The site on this target, a DUF6088 family protein from Pseudomonas, posed a problem of mixed chemistry. Its helices exposed aliphatic and aromatic side chains that a partner could shield from water, but among them lay charged and polar groups that would need hydrogen bonds if buried.

Target sequence: MLLGAFIFYIAAVETRFGARKLAPEMIIRSLANVQSELIVATGASVSNKWGLTTQVPVRYVFLTTGRSRVLQVGKTTVSIRHAPRWLMALGATGAGDAIRALDWLGKASVGDAVSKLHKLLPESEWRALVSAHRSLPAWMAKAICARSNCT

The starting design was a 71-residue minibinder with three helices: DYEYNEEFLKILEQFGNDIKRDRKNLDKHFKIFIKQIKNLYKKYGLKLKKFEDFEKLVSKRFKKFKKEESQ

Folding the sequences together gives this model.
Amino acid sequence: MLLGAFIFYIAAVETRFGARKLAPEMIIRSLANVQSELIVATGASVSNKWGLTTQVPVRYVFLTTGRSRVLQVGKTTVSIRHAPRWLMALGATGAGDAIRALDWLGKASVGDAVSKLHKLLPESEWRALVSAHRSLPAWMAKAICARSNCT
Amino acid sequence: DYEYNEEFLKILEQFGNDIKRDRKNLDKHFKIFIKQIKNLYKKYGLKLKKFEDFEKLVSKRFKKFKKEESQ
Repeated sequence: MLLGAFIFYIAAVETRFGARKLAPEMIIRSLANVQSELIVATGASVSNKWGLTTQVPVRYVFLTTGRSRVLQVGKTTVSIRHAPRWLMALGATGAGDAIRALDWLGKASVGDAVSKLHKLLPESEWRALVSAHRSLPAWMAKAICARSNCT
Repeated sequence: DYEYNEEFLKILEQFGNDIKRDRKNLDKHFKIFIKQIKNLYKKYGLKLKKFEDFEKLVSKRFKKFKKEESQ
């Protein structure tokens, strides 16, 4: 906690005085490393990145297995929000990001989203997603298993 | 640019891990960190005044961090 705040402060000072403005995403990656903490992009951010939505996500919001907290870099606010264990179970992987994207997109969009994910994910990540089906909400597992044999 | 930012963050991560694992040598690790950042500024042609401003602010915060950790 105290270490993380200090490390983040140093990065914020460098953004003010250094050669380049450090992107909040890069700072968060370093913070996660130092604290040995899982911190990942939101489902909205992943969905936008992968073209599953045209909706622009709220910037500088991240998910963690740790405590929810808010950090400041100059005038920029960075929110790190605790997420349920099942949503974080596959960690900072493509399959993990897929789960978070599907959760954000919701039940109504799940079929189309899963079809697109099957095409865009490497086979190993798709298989990891399929293997995790029992830990997922029923509507999500059903959509994934409609495209691959889960039994 | 990207190279500079990656080098800076690598140095910062090393410092963070060092003081996390070796709490009895905080000043030693901080001196190493500051030297590495000074060398980074020199490598990329940043002005000495910018480094001095950085060092002043971070050193002040480091003193606060040490007090907080000793409580």

All structures and changes in binding described here were computational predictions, not experimental observations. Each candidate was made by mutating the best design so far and was compared with it.

## Candidate 1: L57A

Leu57, in the binder's third helix, lay against target Val13 and Phe17. Shortening it with L57A was predicted to leave the stability of the complex essentially unchanged. Ala57 still touched Val13 but no longer reached Phe17, suggesting that this contact contributed little. The starting design was kept.

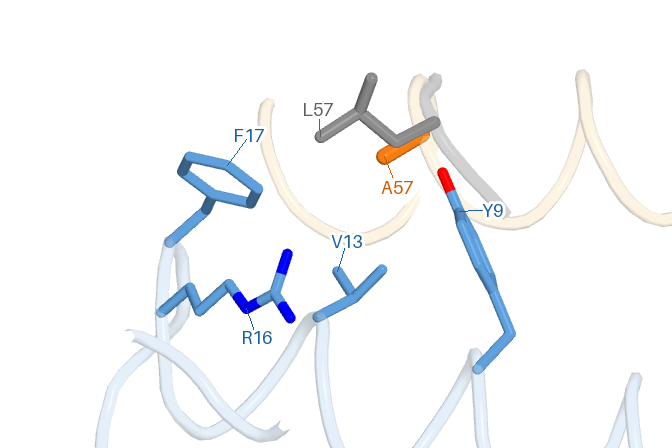
L57A near target Tyr9, Val13, Arg16 and Phe17, with the old side chain in gray, the new one in orange and target residues in blue. The close-ups each come from a single predicted structure, whose polar contacts are dashed; only those that persist from model to model count as bonds in the text.

## Candidate 2: E13S, F54W, R61I

Binder Glu13, in the first helix, hydrogen-bonded to target Ser30 and touched Val34. In the third helix, Phe54 covered target Ile10, Val13 and Glu14, while Arg61 lay on target Phe6 and Tyr9. Together, E13S, F54W and R61I were expected to hurt binding.

The new serine kept the hydrogen bond but lost Val34, the tryptophan gave up Ile10 and hydrogen-bonded to Glu14, and the isoleucine additionally reached target Met1. Binder Glu6 also lost its salt bridge to target Arg29. New polar contacts may not have repaid these losses, though no single mutation could be blamed.

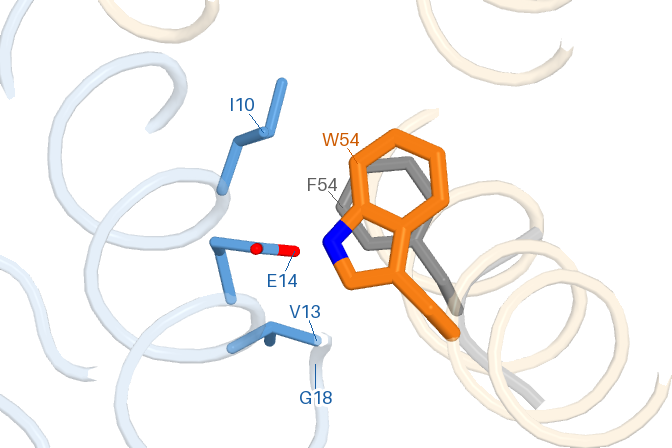
F54W beside target Ile10, Val13, Glu14 and Gly18.

## Candidate 3: N5S, N17F, E69A

Binder Asn5, in the first helix, rested on target Leu22 and Met26. Binder Asn17 only grazed target Asn33 and Val34, as Glu69 did target Leu2. The combination of N5S, N17F and E69A was predicted to destabilize the complex severely. No reliable bound arrangement emerged, and the modest original contacts did not explain so large an effect.

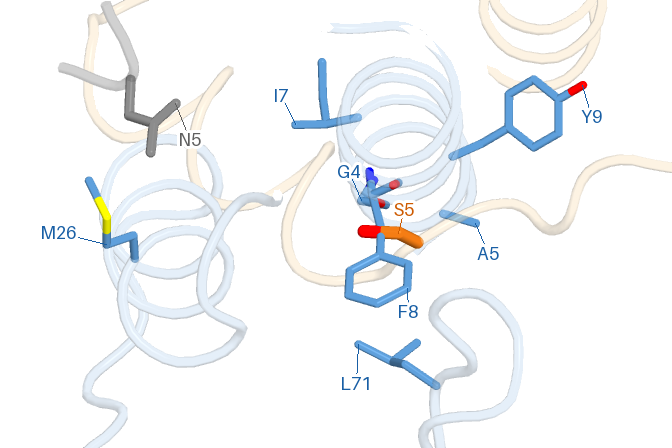
N5S overlaid on the earlier design's pose, with target residues including Ile7, Phe8, Tyr9 and Met26.

## Candidate 4: N5Y

N5Y alone replaced the binder asparagine that touched target Leu22 and Met26. This mutation was expected to hurt. The tyrosine lay along target Arg20, Lys21 and Leu22 and formed backbone hydrogen bonds with that loop, but both it and binder Glu6 lost contact with Met26. The large ring may have favored the loop at the expense of packing on the methionine.

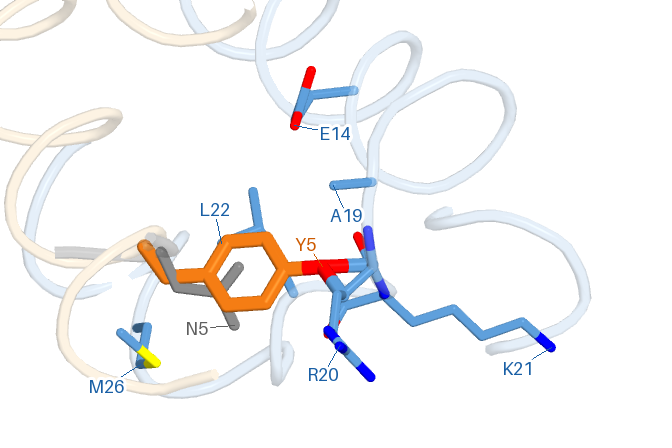
N5Y among target Glu14, Ala19, Arg20, Lys21, Leu22 and Met26.

## Candidate 5: E13L

E13L made a hydrocarbon side chain of the binder glutamate that hydrogen-bonded to target Ser30 and leaned on Val34. The predicted result was a less stable complex. Leucine touched target Ser30 and Asn33, but it could not form the hydrogen bond and it lost Val34. The position appeared to need both polarity and reach, so Glu13 stayed.

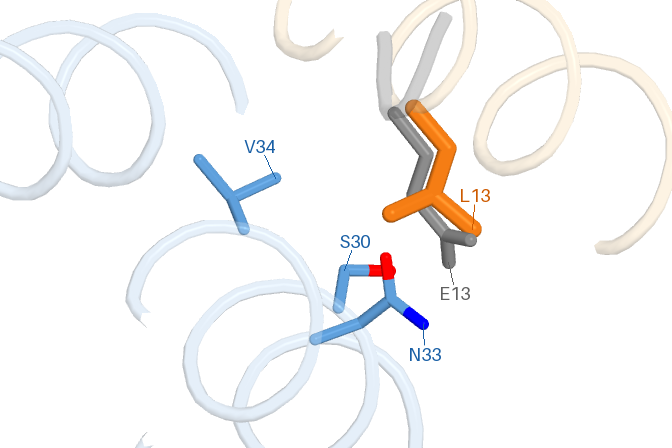
E13L facing target Ser30, Asn33 and Val34.

## Candidate 6: F15L

Phe15, in the binder's first helix, spanned target Phe6, Ile7 and Ile10. F15L was predicted to stabilize the complex, and this candidate became the best design so far.

Leucine retained only Ile7. Elsewhere, however, binder Leu9 reached target Ile27, and binder Asn5 gained hydrogen bonds to the backbone of target Lys21 and Ala23. Removing the bulky ring may have let the whole helix settle more favorably.

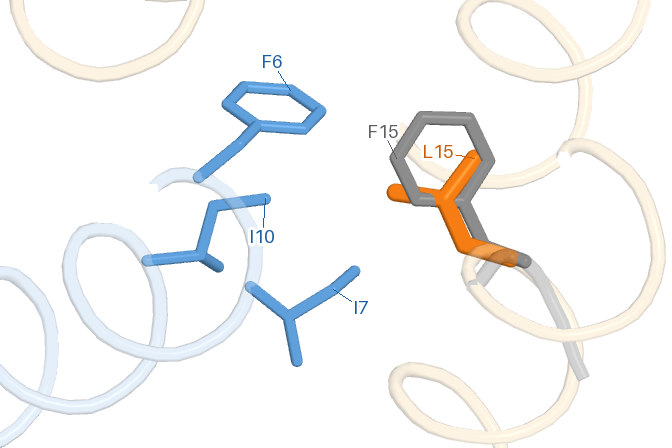
F15L against target Phe6, Ile7 and Ile10.

## Candidate 7: K50S, L57A, E69L

Along the binder's third helix, Lys50 touched target Gly18 and Ala19, Leu57 covered Val13 and Phe17, and Glu69 brushed Leu2. Applying K50S, L57A and E69L was expected to hurt binding.

The serine left the target loop, the alanine kept only Val13, and the new leucine remained marginal. Binder Leu9 also lost target Ile27 and Ser30. Since L57A alone had been neutral in the starting design, the other mutations were the likelier causes. The F15L design was retained.

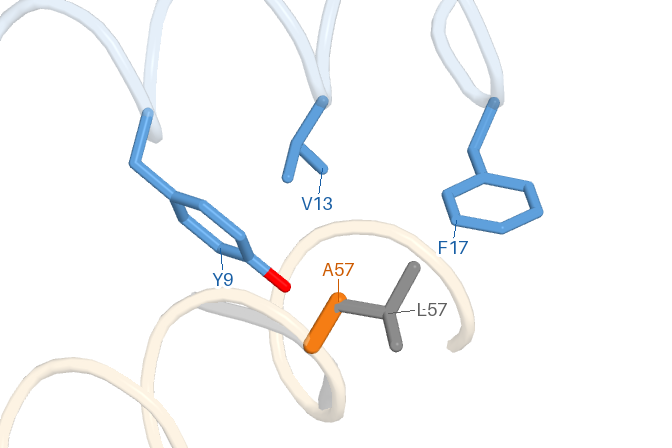
L57A with target Tyr9, Val13 and Phe17.

## Candidate 8: D1S, N5A, F62N

Binder Asp1 formed a salt bridge with target Arg20. Asn5 hydrogen-bonded to the target backbone at Lys21 and Ala23 and touched Leu22 and Met26, while Phe62, in the third helix, met target Phe6. D1S, N5A and F62N were together expected to help, and all three were carried forward.

Binder Ser1 scarcely reached Arg20, Ala5 kept only Met26, and Asn62 still touched Phe6. Binder Leu9 gained target Leu22. The lost polar contacts were apparently dispensable, perhaps because helix-favoring alanine allowed closer packing, but the individual contributions were not separated.

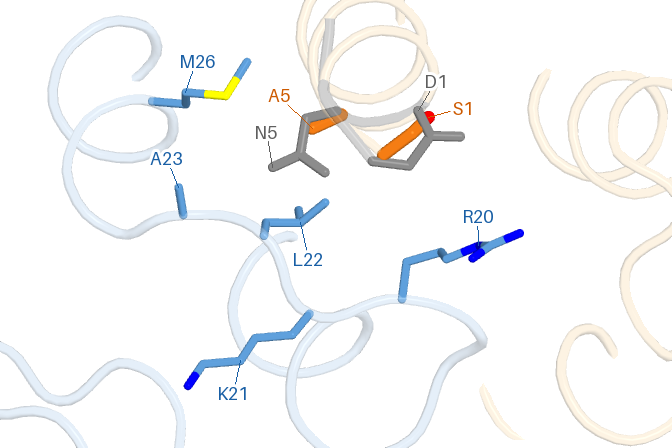
N5A and D1S near target Arg20, Lys21, Leu22, Ala23 and Met26.

## Candidate 9: F54Y, L57T, E68D

F54Y, L57T and E68D all altered the binder's third helix. Phe54 had covered target Ile10, Val13 and Glu14, Leu57 had met Val13 and Phe17, and Glu68 had touched Leu2. A large destabilization was predicted, with no dependable placement of the binder. Hydroxyl groups on a mostly nonpolar face could have been costly, as could the weak helix preference of threonine and aspartate.

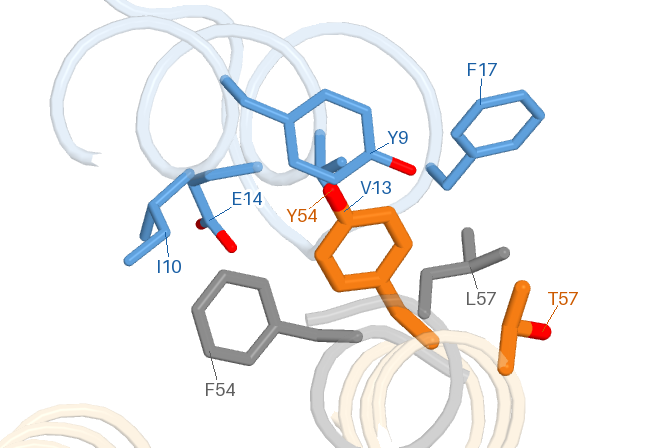
F54Y and L57T superimposed on the earlier design's pose, beside target Tyr9, Ile10, Val13, Glu14 and Phe17.

## Candidate 10: L9A, F65N, E68M

Binder Leu9 nestled among target Leu22, Met26, Ile27 and Ser30. Phe65 covered target Leu2, Leu3 and Phe6, with Glu68 also on Leu2. Combining L9A, F65N and E68M was expected to hurt badly. The binding mode became uncertain, plausibly because large hydrophobic side chains had been removed from both ends of the interface at once.

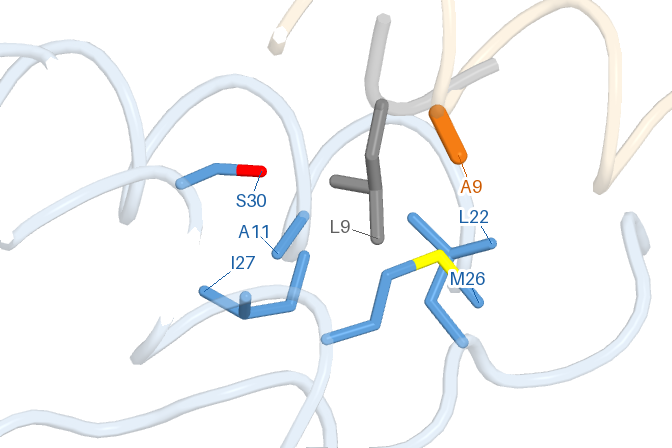
L9A with target Ala11, Leu22, Met26, Ile27 and Ser30.

## Candidate 11: F8H

Phe8, in the binder's first helix, lay against target Glu14 and Leu22. F8H by itself was predicted to destabilize the complex greatly, and no trustworthy bound structure was obtained. Histidine is smaller and more polar than phenylalanine, so the position probably depended on a hydrophobic ring, despite the neighboring target carboxylate.

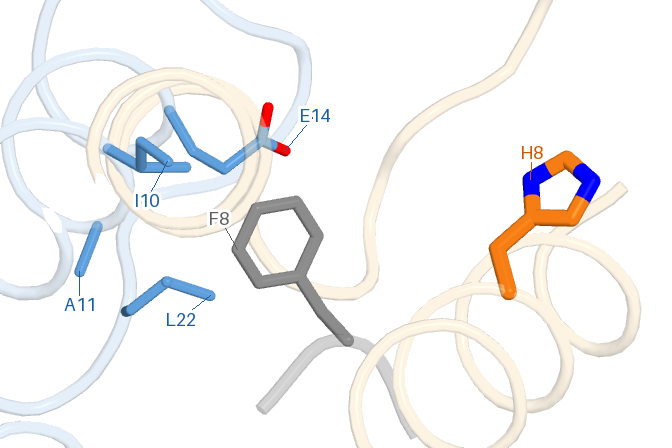
F8H placed on the earlier design's pose, near target Ile10, Ala11, Glu14 and Leu22.

## Candidate 12: E6V, F65Y, E68S

Binder Glu6, in the first helix, touched target Met26, while Phe65 covered target Leu2, Leu3 and Phe6 and Glu68 met Leu2. With E6V, F65Y and E68S, the complex was predicted to be far less stable.

Valine kept Met26, tyrosine kept the phenylalanine's partners and added target Met1, and serine traded Leu2 for a hydrogen bond to the Met1 backbone. These largely preserved contacts did not account for the outcome.

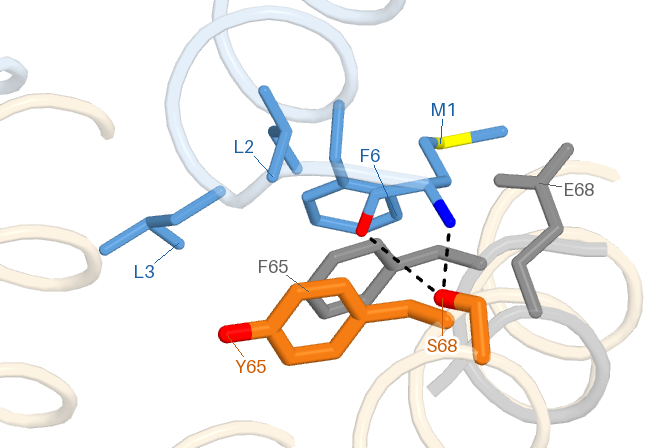
F65Y and E68S beside target Met1, Leu2, Leu3 and Phe6.

## Candidate 13: K50R

K50R preserved the charge of the binder lysine that lay on target Gly18 and Ala19. It was expected to hurt binding. Arginine made only glancing contact with target Phe17, and Tyr41, in the binder's second helix, lost its packing and backbone hydrogen bond with Ala19. Lysine's fit against this loop seemed to matter beyond its charge.

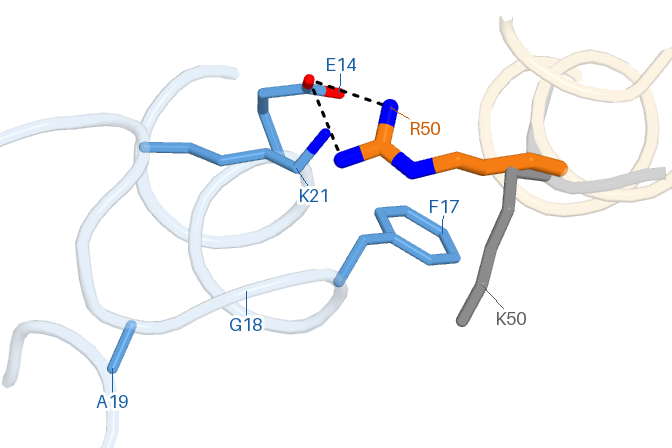
K50R near target Glu14, Phe17, Gly18, Ala19 and Lys21.

## Candidate 14: E6Y, L46I, F65Y

Binder Glu6 touched target Met26, the loop residue Leu46 touched target Ala19, and Phe65 covered target Leu2, Leu3 and Phe6. E6Y, L46I and F65Y were predicted to destabilize the complex markedly.

Binder Tyr6 hardly met Met26, whereas Ile46 and Tyr65 kept their predecessors' partners. Binder Tyr41 lost its hydrogen bond to Ala19, and Val58 lost target Val13. Small displacements may have added up, but their source was unresolved.

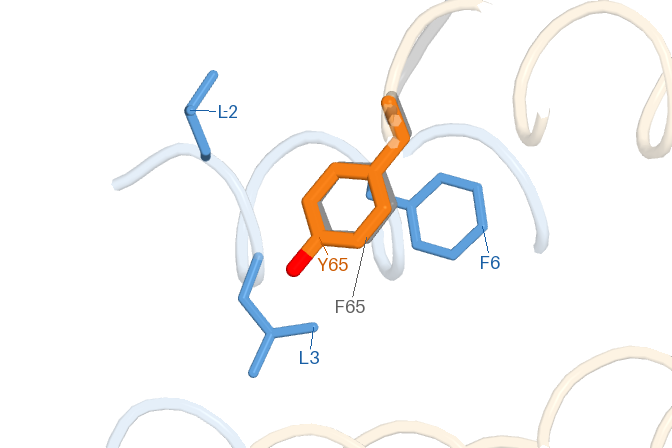
F65Y against target Leu2, Leu3 and Phe6.

## Candidate 15: Y2K, N17V, F65Y

In the binder's first helix, Tyr2 rested on target Met26 and Asn17 skimmed Val34. Phe65, in the third, covered target Leu2, Leu3 and Phe6. Y2K, N17V and F65Y were expected to hurt severely, and the binder could not be positioned with confidence. F65Y was common to this candidate and candidates 12 and 14, which cast suspicion on the added hydroxyl, although it was never tested alone.

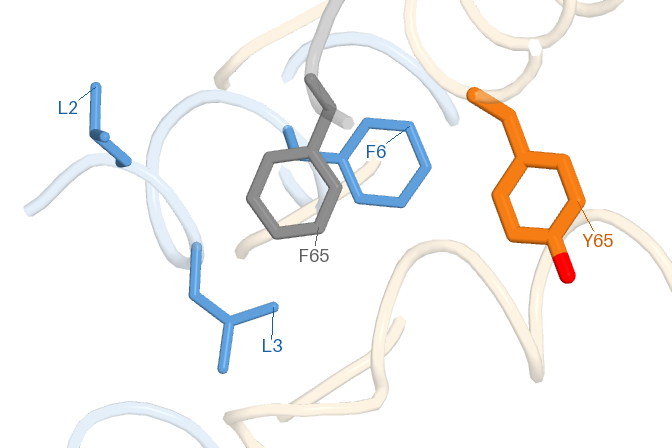
F65Y laid over the earlier design's pose, with target Leu2, Leu3 and Phe6.

## Candidate 16: K20S

Lys20, in the binder's first helix, lay along target Leu3 and hydrogen-bonded to the backbone of Val34. K20S was predicted to destabilize the complex. Serine lost the hydrogen bond and nearly all contact with Leu3, probably because it was too short. Binder Leu9, Phe30 and Val58 also lost target Ile27, Phe6 and Val13, respectively.

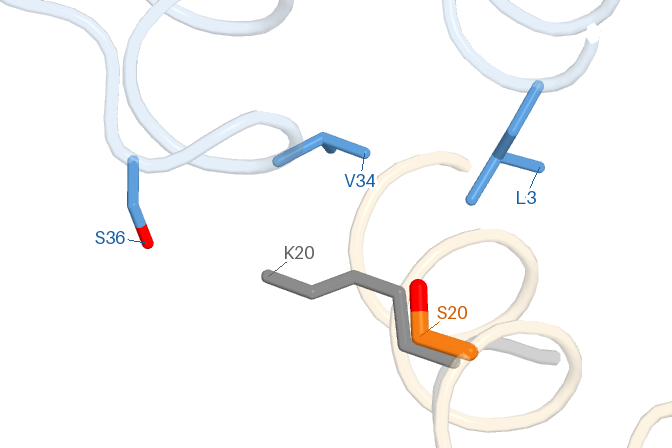
K20S near target Leu3, Val34 and Ser36.

## Candidate 17: Y4V, K50Q, L57K

Binder Tyr4, in the first helix, hydrogen-bonded to target Glu14 and touched Arg20. Lys50 lay on target Gly18 and Ala19, and Leu57 on Val13 and Phe17. Introducing Y4V, K50Q and L57K was expected to hurt greatly.

Valine shifted to target Phe17, glutamine made no lasting contact, and the new lysine kept only Val13. Binder Phe8 gained neighbors, but Ala5 lost target Met26 and Leu9 lost Ile27 and Ser30. The first helix appeared to have moved, possibly because its tether to Glu14 was gone.

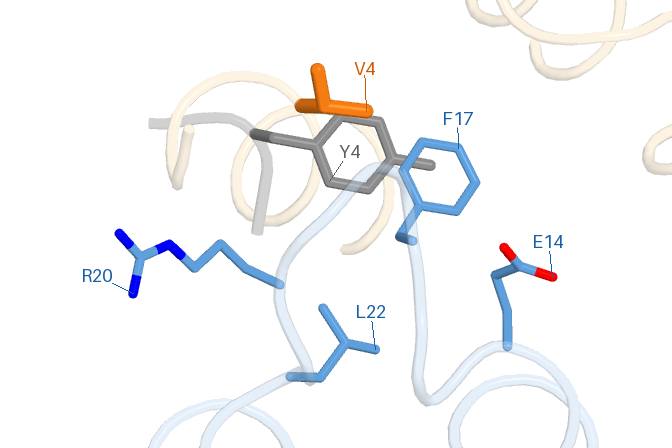
Y4V among target Glu14, Phe17, Arg20 and Leu22.

## Candidate 18: L9F

L9F enlarged the binder leucine surrounded by target Leu22, Met26, Ile27 and Ser30. The mutation was predicted to destabilize the complex strongly. Phenylalanine had the same partners, and binder Glu6 regained its salt bridge with target Arg29, so the contacts offered no explanation. The rigid ring may have fitted a leucine-sized space poorly.

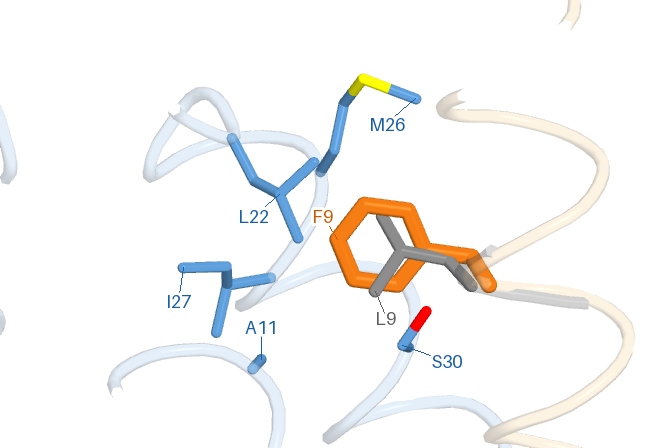
L9F among target Ala11, Leu22, Met26, Ile27 and Ser30.

## Candidate 19: K20Y

K20Y put an aromatic ring in place of the binder lysine that touched target Leu3 and hydrogen-bonded to the Val34 backbone. This change was expected to hurt. Like serine, tyrosine only brushed Leu3 and lacked the hydrogen bond, suggesting that bulk could not replace a flexible chain ending in an amine. Lys20 was retained.

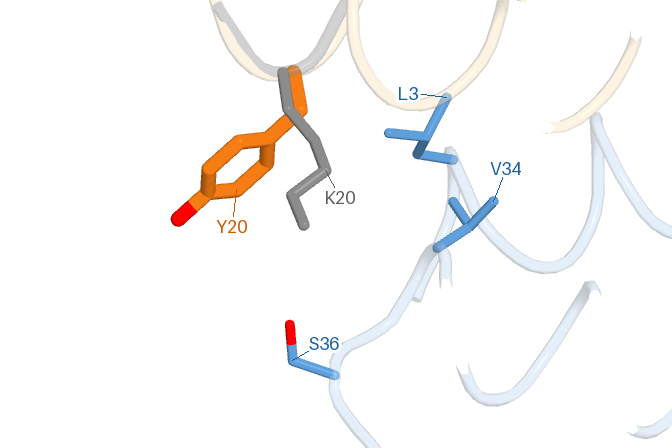
K20Y beside target Leu3, Val34 and Ser36.

## The resulting design

The best design overall was candidate 8, carrying D1S, N5A, F15L and F62N. It was predicted to form a much more stable complex than the starting design, with a confidently modelled interface.

Final sequence: SYEYAEEFLKILEQLGNDIKRDRKNLDKHFKIFIKQIKNLYKKYGLKLKKFEDFEKLVSKRNKKFKKEESQ

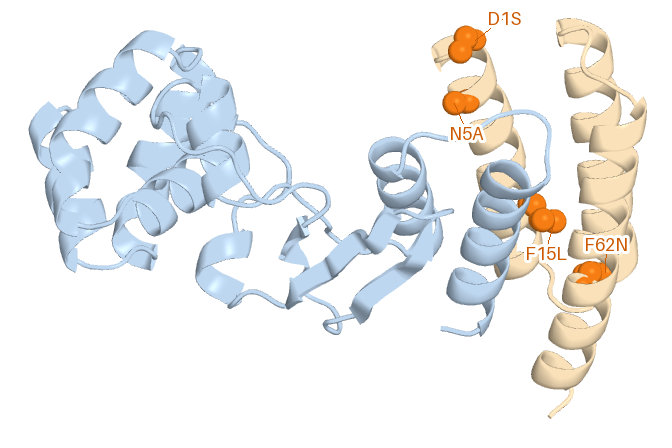
The final complex, with the target in pale blue, the binder in pale orange and side chains that differ from the start as orange spheres.

## What the predictions favored

The predictions favored hydrophobic side chains of well-matched size. In the binder's first helix, these were phenylalanine at position 8, against target Glu14 and Leu22, and leucine at position 9, against Leu22, Met26 and Ile27. Leucine was preferred to phenylalanine at position 15. Binder Leu12, Phe33 and Val58 also covered target Ile10 but were never varied. Binder Phe54, on target Ile10 and Val13, and Phe65, on target Leu2, Leu3 and Phe6, seemed worth keeping, although they were changed only in combinations.

The favored polar residues combined packing with a well-placed hydrogen bond: binder Glu13 with target Ser30, Lys20 with the Val34 backbone and, less directly tested, Tyr4 and Tyr41 with Glu14. Lysine also suited binder position 50, beside target Gly18 and Ala19. Alanine was tolerated at positions 5 and 57, and the salt bridge to target Arg20 appeared unnecessary.

The predictions argued against larger rings at binder positions 5, 9 and 20, histidine at 8, leucine at 13, arginine at 50 and, tentatively, tyrosine at 65. Throughout, fit appeared to matter more than added contacts.